Scientist: A phenylalanine juts from a helix in the middle of this site. The target is a GIY-YIG nuclease family protein from unclassified Betaproteobacteria, possibly a single domain of it, and the binder is a nanobody.

The target sequence is: MLRGIVTARSLMSITSASIPFTESLIANAPQAPGVFALWAGGGIVYYGRAMTIRIALDEQLRARMLSGERVSGCSWEVAADPEQRQRELMFGYLAAHQRMPLWNDPQRLPTC

The starting nanobody is: EVQLVESGGGLVQAGGSLRLSCVASGITVEDAMIAWYRQPPGNERDWVATILEERTIYADSVKGRFTVSRDNAKNTLYLQMNSLEPEDTATYYCWDVIGRIWGQGTLVTVSS

Colleague: That residue is the target's Phe91, and the nanobody's CDR1 and CDR2 loops gather around it. Every structure and binding effect here is computed rather than measured. Numbering runs sequentially along each chain, not by an antibody scheme.

Scientist: The first trial is Ala59Gln in CDR2, where alanine only grazes the target's Gln98. What happens?

Colleague: Predicted affinity is about unchanged. The glutamine also just brushes Gln98, and although the binder's Asp60 gains a hydrogen bond to that residue, the edit is not kept.

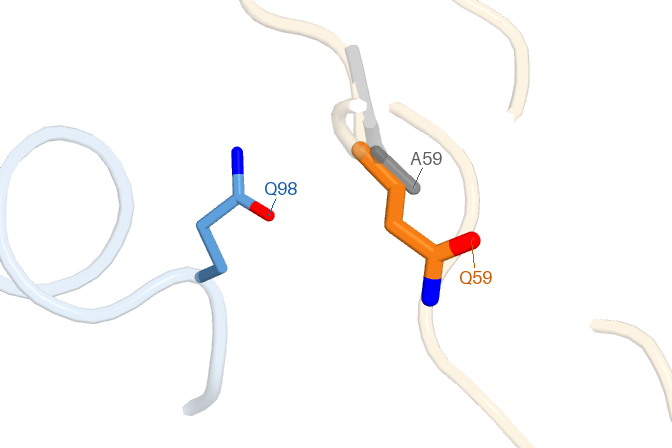
Ala59Gln beside the target's Gln98, with the old side chain gray, the new one orange and target residues blue. Only one of the repeated predictions is pictured each time, with dashes for its possible hydrogen bonds; the text goes by what most predictions agree on, which may be fewer bonds.

Scientist: What about Met33Tyr, Arg55Ala and Arg100Val together? Met33 in CDR1 lies against the target's Arg87, Met90 and Phe91, Arg55 in CDR2 against Phe91, and Arg100 in CDR3 skims Arg108 and Pro110.

Colleague: Predicted affinity falls sharply, and no reliable bound arrangement emerges. A rigid tyrosine may not fit where methionine bends, or alanine may leave Phe91 less covered, but the edits cannot be separated.

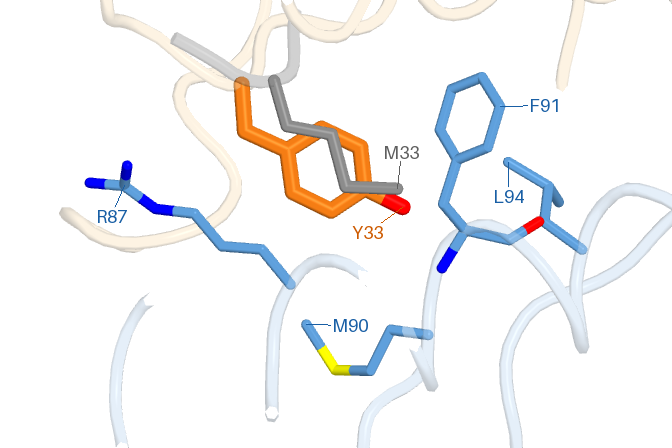
Met33Tyr with the target's Arg87, Met90, Phe91 and Leu94.

Scientist: Glu53Thr and Ile57Met are both in CDR2. Glu53 hydrogen-bonds to the target's Gln84, while Ile57 rests on its Phe91, Leu94 and Ala95.

Colleague: That pair comes out behind the starting design in the prediction. Thr53 has no lasting contact, Met57 misses Leu94, and the binder's Asp60 loses its backbone hydrogen bond to the target's Gln98. Any of these losses could contribute.

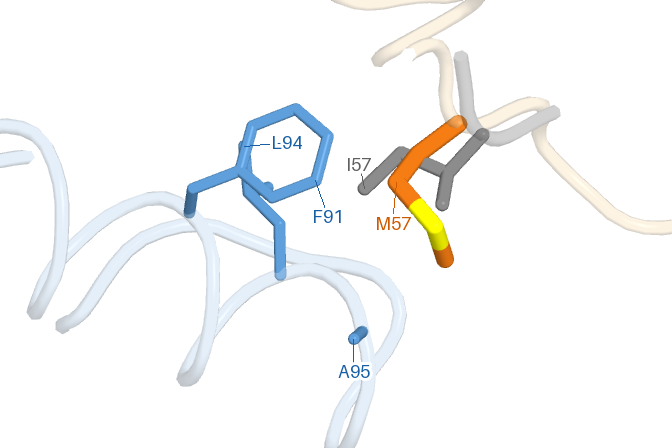
Ile57Met with the target's Phe91, Leu94 and Ala95.

Scientist: And Gly99Asn, at a CDR3 position with no consistent target contact?

Colleague: The predicted effect is neutral. Asparagine finds no partner on the target either, so the starting design stays.

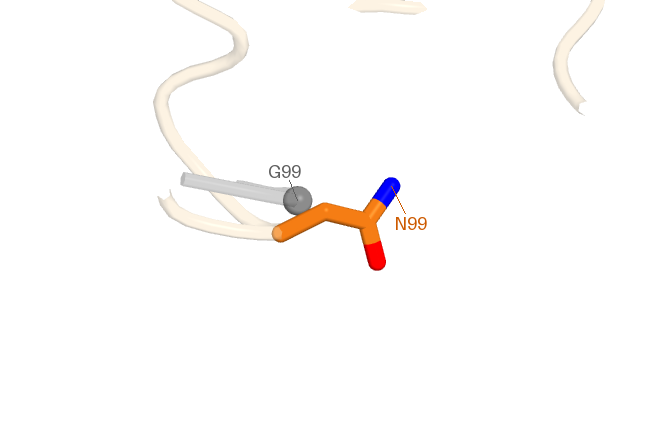
Gly99Asn, with no target residue near enough to draw.

Scientist: Val97 in CDR3 lightly touches the target's Met90 and Met100. How does Val97Thr fare?

Colleague: Predicted affinity rises, making this the best design so far. Thr97 settles against Met90, although the binder's Ile98 loses contact with the target's Gln86. Threonine has valine's branched shape with a hydroxyl replacing a methyl, so a subtle change of fit may be responsible. No new hydrogen bond to the target appears.

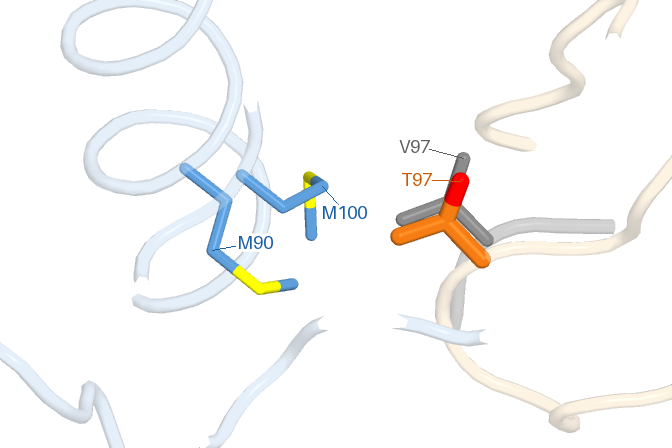
Val97Thr with the target's Met90 and Met100.

Scientist: With Thr97 carried forward, what does Thr56Ile do? That CDR2 threonine sits at the fringe of the target's Phe91.

Colleague: It leaves the prediction level and is not adopted. Isoleucine stays just as peripheral, so its extra hydrophobic surface probably goes unused.

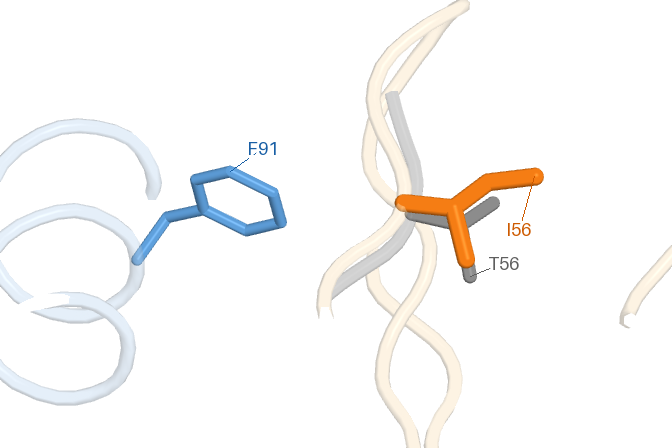
Thr56Ile near the target's Phe91.

Scientist: Take Leu52Tyr with Ile57Val. Leu52, in CDR2, now meets the target's Arg87, Glu88 and Phe91, and Ile57 covers Phe91, Leu94 and Ala95.

Colleague: The modelled interface deteriorates. Tyr52 keeps leucine's contacts and adds a hydrogen bond to the target's Gln84, but Val57 lacks the Leu94 contact, and the backbone bond from the binder's Asp60 to Gln98 disappears. Perhaps accommodating the ring at one end of the helix loosens the other.

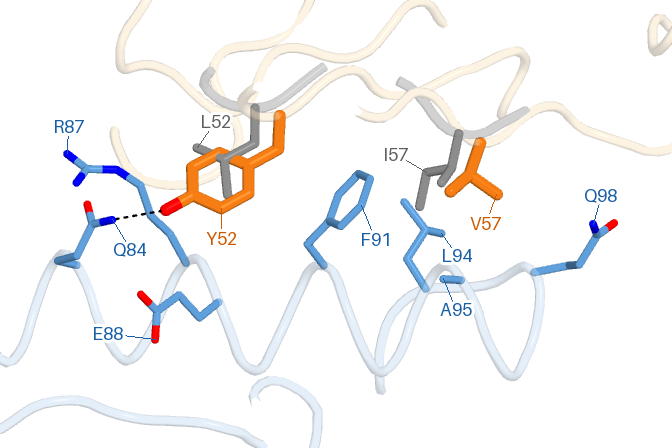
Leu52Tyr and Ile57Val with target residues including Gln84, Phe91, Leu94 and Gln98.

Scientist: How about Asp31Asn and Thr50His? Asp31 in CDR1 hardly reaches the target's Arg87, and Thr50 in CDR2 sits against its Phe91 and Leu94.

Colleague: Together they are expected to reduce affinity. Asn31 gains a backbone hydrogen bond to Arg87, and the binder's Ile98 regains the target's Gln86. However, His50 loses Phe91, and Asp60 again lets go of the target's Gln98. I suspect the histidine ring is too bulky for threonine's place.

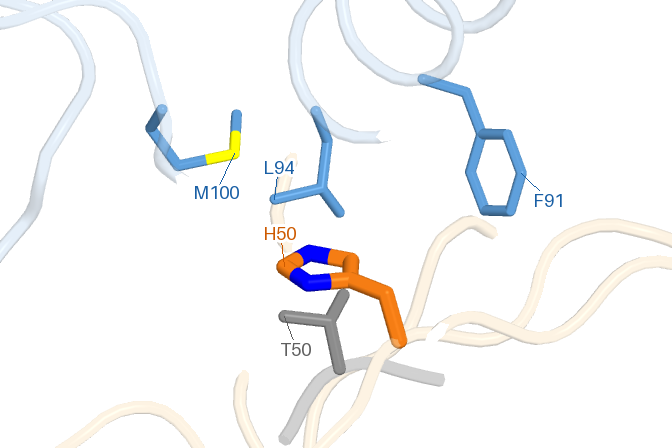
Thr50His with the target's Phe91, Leu94 and Met100.

Scientist: Another trial pairs Leu52Phe with the reversal Thr97Val. The leucine contacts the target's Arg87, Glu88 and Phe91, and the threonine its Met90.

Colleague: The predicted effect is negative. Phe52 adds the target's Gln84, but Val97 eases off Met90, and the binder's Tyr58 and Asp60 both lose their backbone bonds to Gln98. Undoing a favorable edit may explain part of this, so the ring cannot take all the blame.

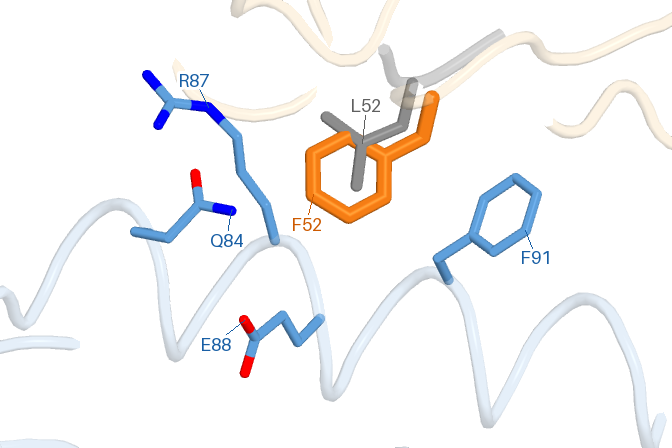
Leu52Phe with the target's Gln84, Arg87, Glu88 and Phe91.

Scientist: What of Leu52Lys, Tyr58Leu and Trp95Phe? Leu52 has those same partners, Tyr58 bonds through its backbone to the target's Gln98, and Trp95 in CDR3 leans on its Pro106.

Colleague: Predicted affinity holds steady, and none is kept. Each replacement preserves those contacts, which makes sense at position 58, since a backbone bond needs no particular side chain. The binder's Arg100 also gains hydrogen bonds to the backbone of the target's Asn104 and Arg108, without net benefit.

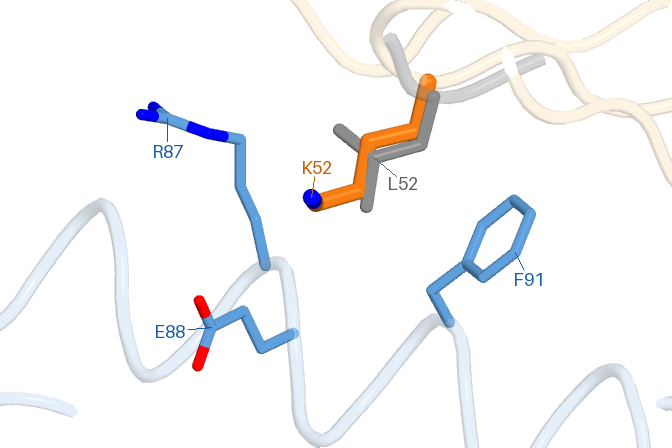
Leu52Lys with the target's Arg87, Glu88 and Phe91, the old binder superimposed on the new pose.

Scientist: Consider Asp31Asn, Met33Asn and Tyr58Asn. Asp31 grazes the target's Arg87, Met33 spans Arg87, Met90 and Phe91, and Tyr58 has its backbone bond to Gln98.

Colleague: This design comes out far behind in the prediction. Asn33 retains only Arg87 and Asn58 loses the Gln98 bond, though Asn31 gains a backbone bond to Arg87. Short, polar asparagine is probably a poor substitute for methionine against hydrophobic Met90 and Phe91, but position 58 may share the responsibility.

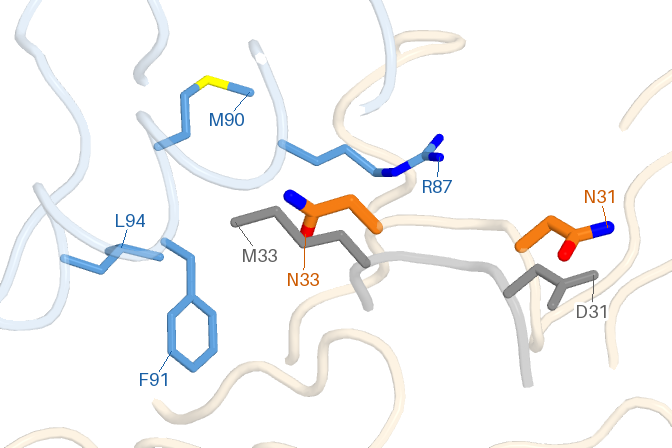
Met33Asn and Asp31Asn with the target's Arg87, Met90, Phe91 and Leu94.

Scientist: Now Ile57Val comes with Ile98Met. Ile57 rests on the target's Phe91, Leu94 and Ala95, and Ile98 in CDR3 on its Glu83 and Arg87.

Colleague: The modelled interface improves, and both edits join Thr97 in the best design so far. This time Val57 keeps all of isoleucine's partners. Met98 lies along the target's Gln86, Arg87 and Met90, so its flexible chain may follow the helix better, although its contribution is not isolated.

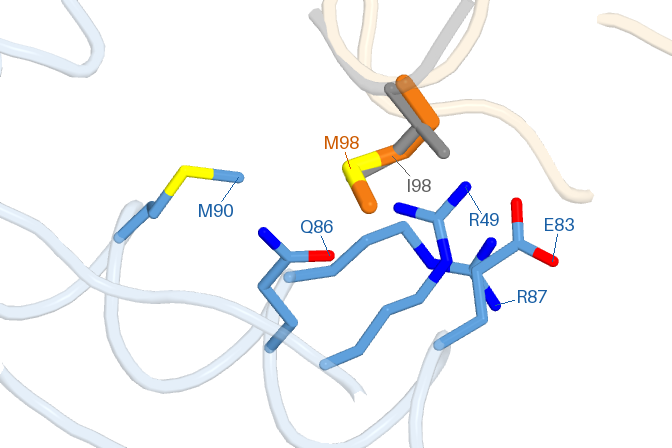
Ile98Met with the target's Arg49, Glu83, Gln86, Arg87 and Met90.

Scientist: From there, what do Leu52Phe and Met98Phe do? Leu52 touches the target's Arg87 and Phe91, and Met98 has the contacts you just described.

Colleague: They make no real difference to predicted affinity and are dropped. Phe52 adds the target's Gln84 and Glu88, while Phe98 reaches its Arg49 and Glu83 but gives up Met90. Touching more residues need not mean fitting better.

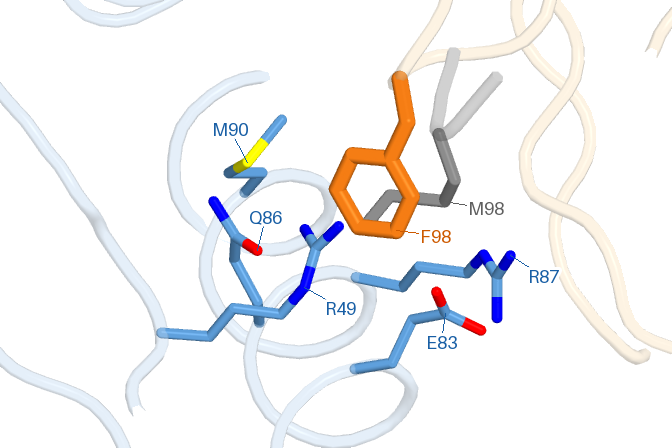
Met98Phe with the target's Arg49, Glu83, Gln86, Arg87 and Met90.

Scientist: And Thr50Ile alone, where threonine sits against the target's Phe91 and Leu94?

Colleague: The predicted effect is strongly negative, with no dependable pose from which to read contacts. Taken with the histidine trial, this suggests that position 50 has little room for a larger side chain, or that threonine's hydroxyl matters.

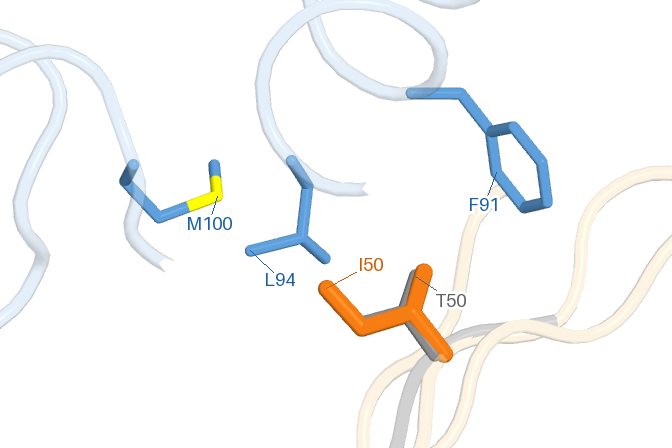
Thr50Ile with the target's Phe91, Leu94 and Met100.

Scientist: What does Thr56Ile do now that Val57 and Met98 are present? The threonine still only skims the target's Phe91.

Colleague: The prediction is again about even. Isoleucine makes the same glancing contact, and threonine stays.

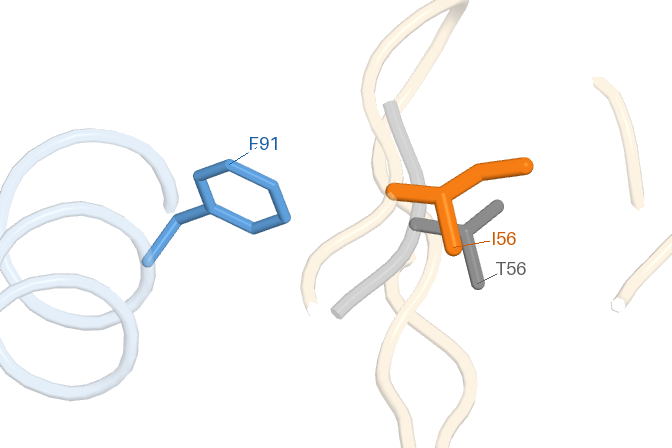
Thr56Ile beside the target's Phe91.

Scientist: How does Thr97Val fare alone? In this design, Thr97 only brushes the target's Met90 and Met100.

Colleague: Predicted affinity scarcely moves, so Thr97 remains. Valine touches both just as lightly, and the binder's Asp31 gains a backbone bond to the target's Arg87. Threonine's earlier advantage seems to depend on context, perhaps because Met98 now covers Met90.

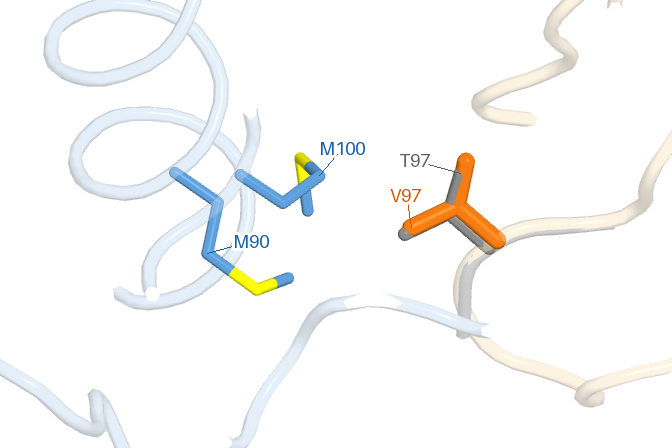
Thr97Val with the target's Met90 and Met100.

Scientist: What about Thr56Ile, Ala59Asn and Gly99Asn together? Thr56 grazes the target's Phe91, Ala59 grazes its Gln98, and Gly99 has no stable partner.

Colleague: The combination is expected to enhance affinity and is kept. The edited residues remain just as peripheral, so their own contacts do not explain it. Elsewhere, the binder's Arg55 forms a salt bridge with the target's Glu88, and Asp31 a backbone bond to Arg87. The loops may have shifted, but no single edit can be credited.

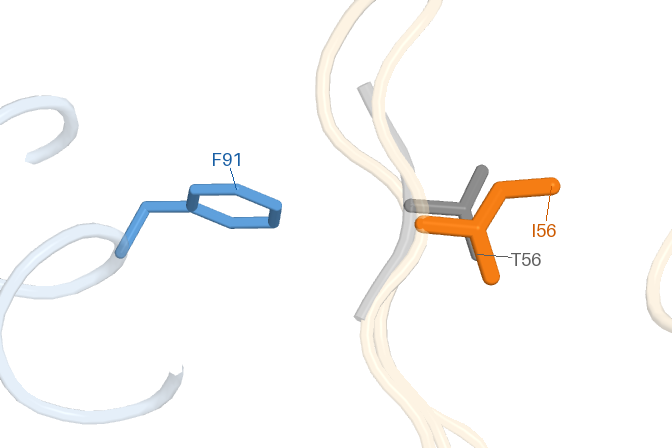
Thr56Ile with the target's Phe91.

Scientist: Which design is best overall?

Colleague: That one, which comes out far ahead of the start in the prediction and has a confidently modelled interface. It carries Thr56Ile, Ile57Val, Ala59Asn, Val97Thr, Ile98Met and Gly99Asn.

Its sequence is: EVQLVESGGGLVQAGGSLRLSCVASGITVEDAMIAWYRQPPGNERDWVATILEERIVYNDSVKGRFTVSRDNAKNTLYLQMNSLEPEDTATYYCWDTMNRIWGQGTLVTVSS

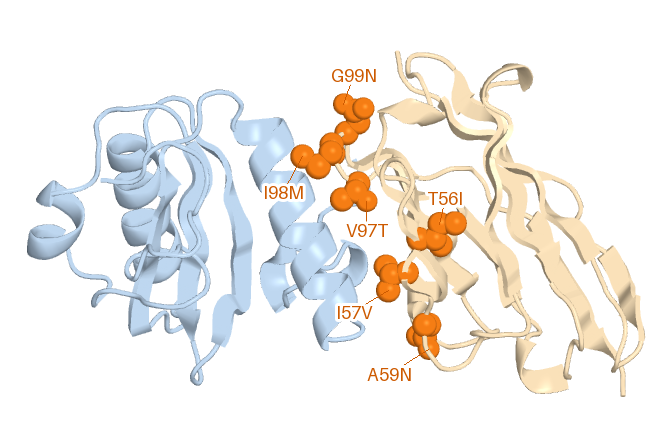
The whole final complex, with the target pale blue, the binder pale orange and side chains that differ from the start as orange spheres.

Scientist: So what does this target want from a binder?

Colleague: The predictions favor closely fitted cover for the target's Met90, Phe91, Leu94 and Ala95. On the binder, that means flexible methionine at 33, small threonine at 50, leucine at 52, and valine or isoleucine at 57, with valine doing well alongside methionine at 98. The binder's aromatic Tyr37, Trp95 and Trp102 surround the target's Pro106, and Trp47 covers its Leu94.

Around that core, they favor backbone hydrogen bonds from binder positions 58 and 60 to the target's Gln98, since every trial that loses one comes out behind. Arginine at 55, facing the target's Glu88, may also help. They argue against enlarging position 50 and, less certainly, against tyrosine or asparagine at 33. Aromatic rings at 52 add contacts without a predicted gain in any combination tried, so preserving the fit around Phe91 and Gln98 comes first.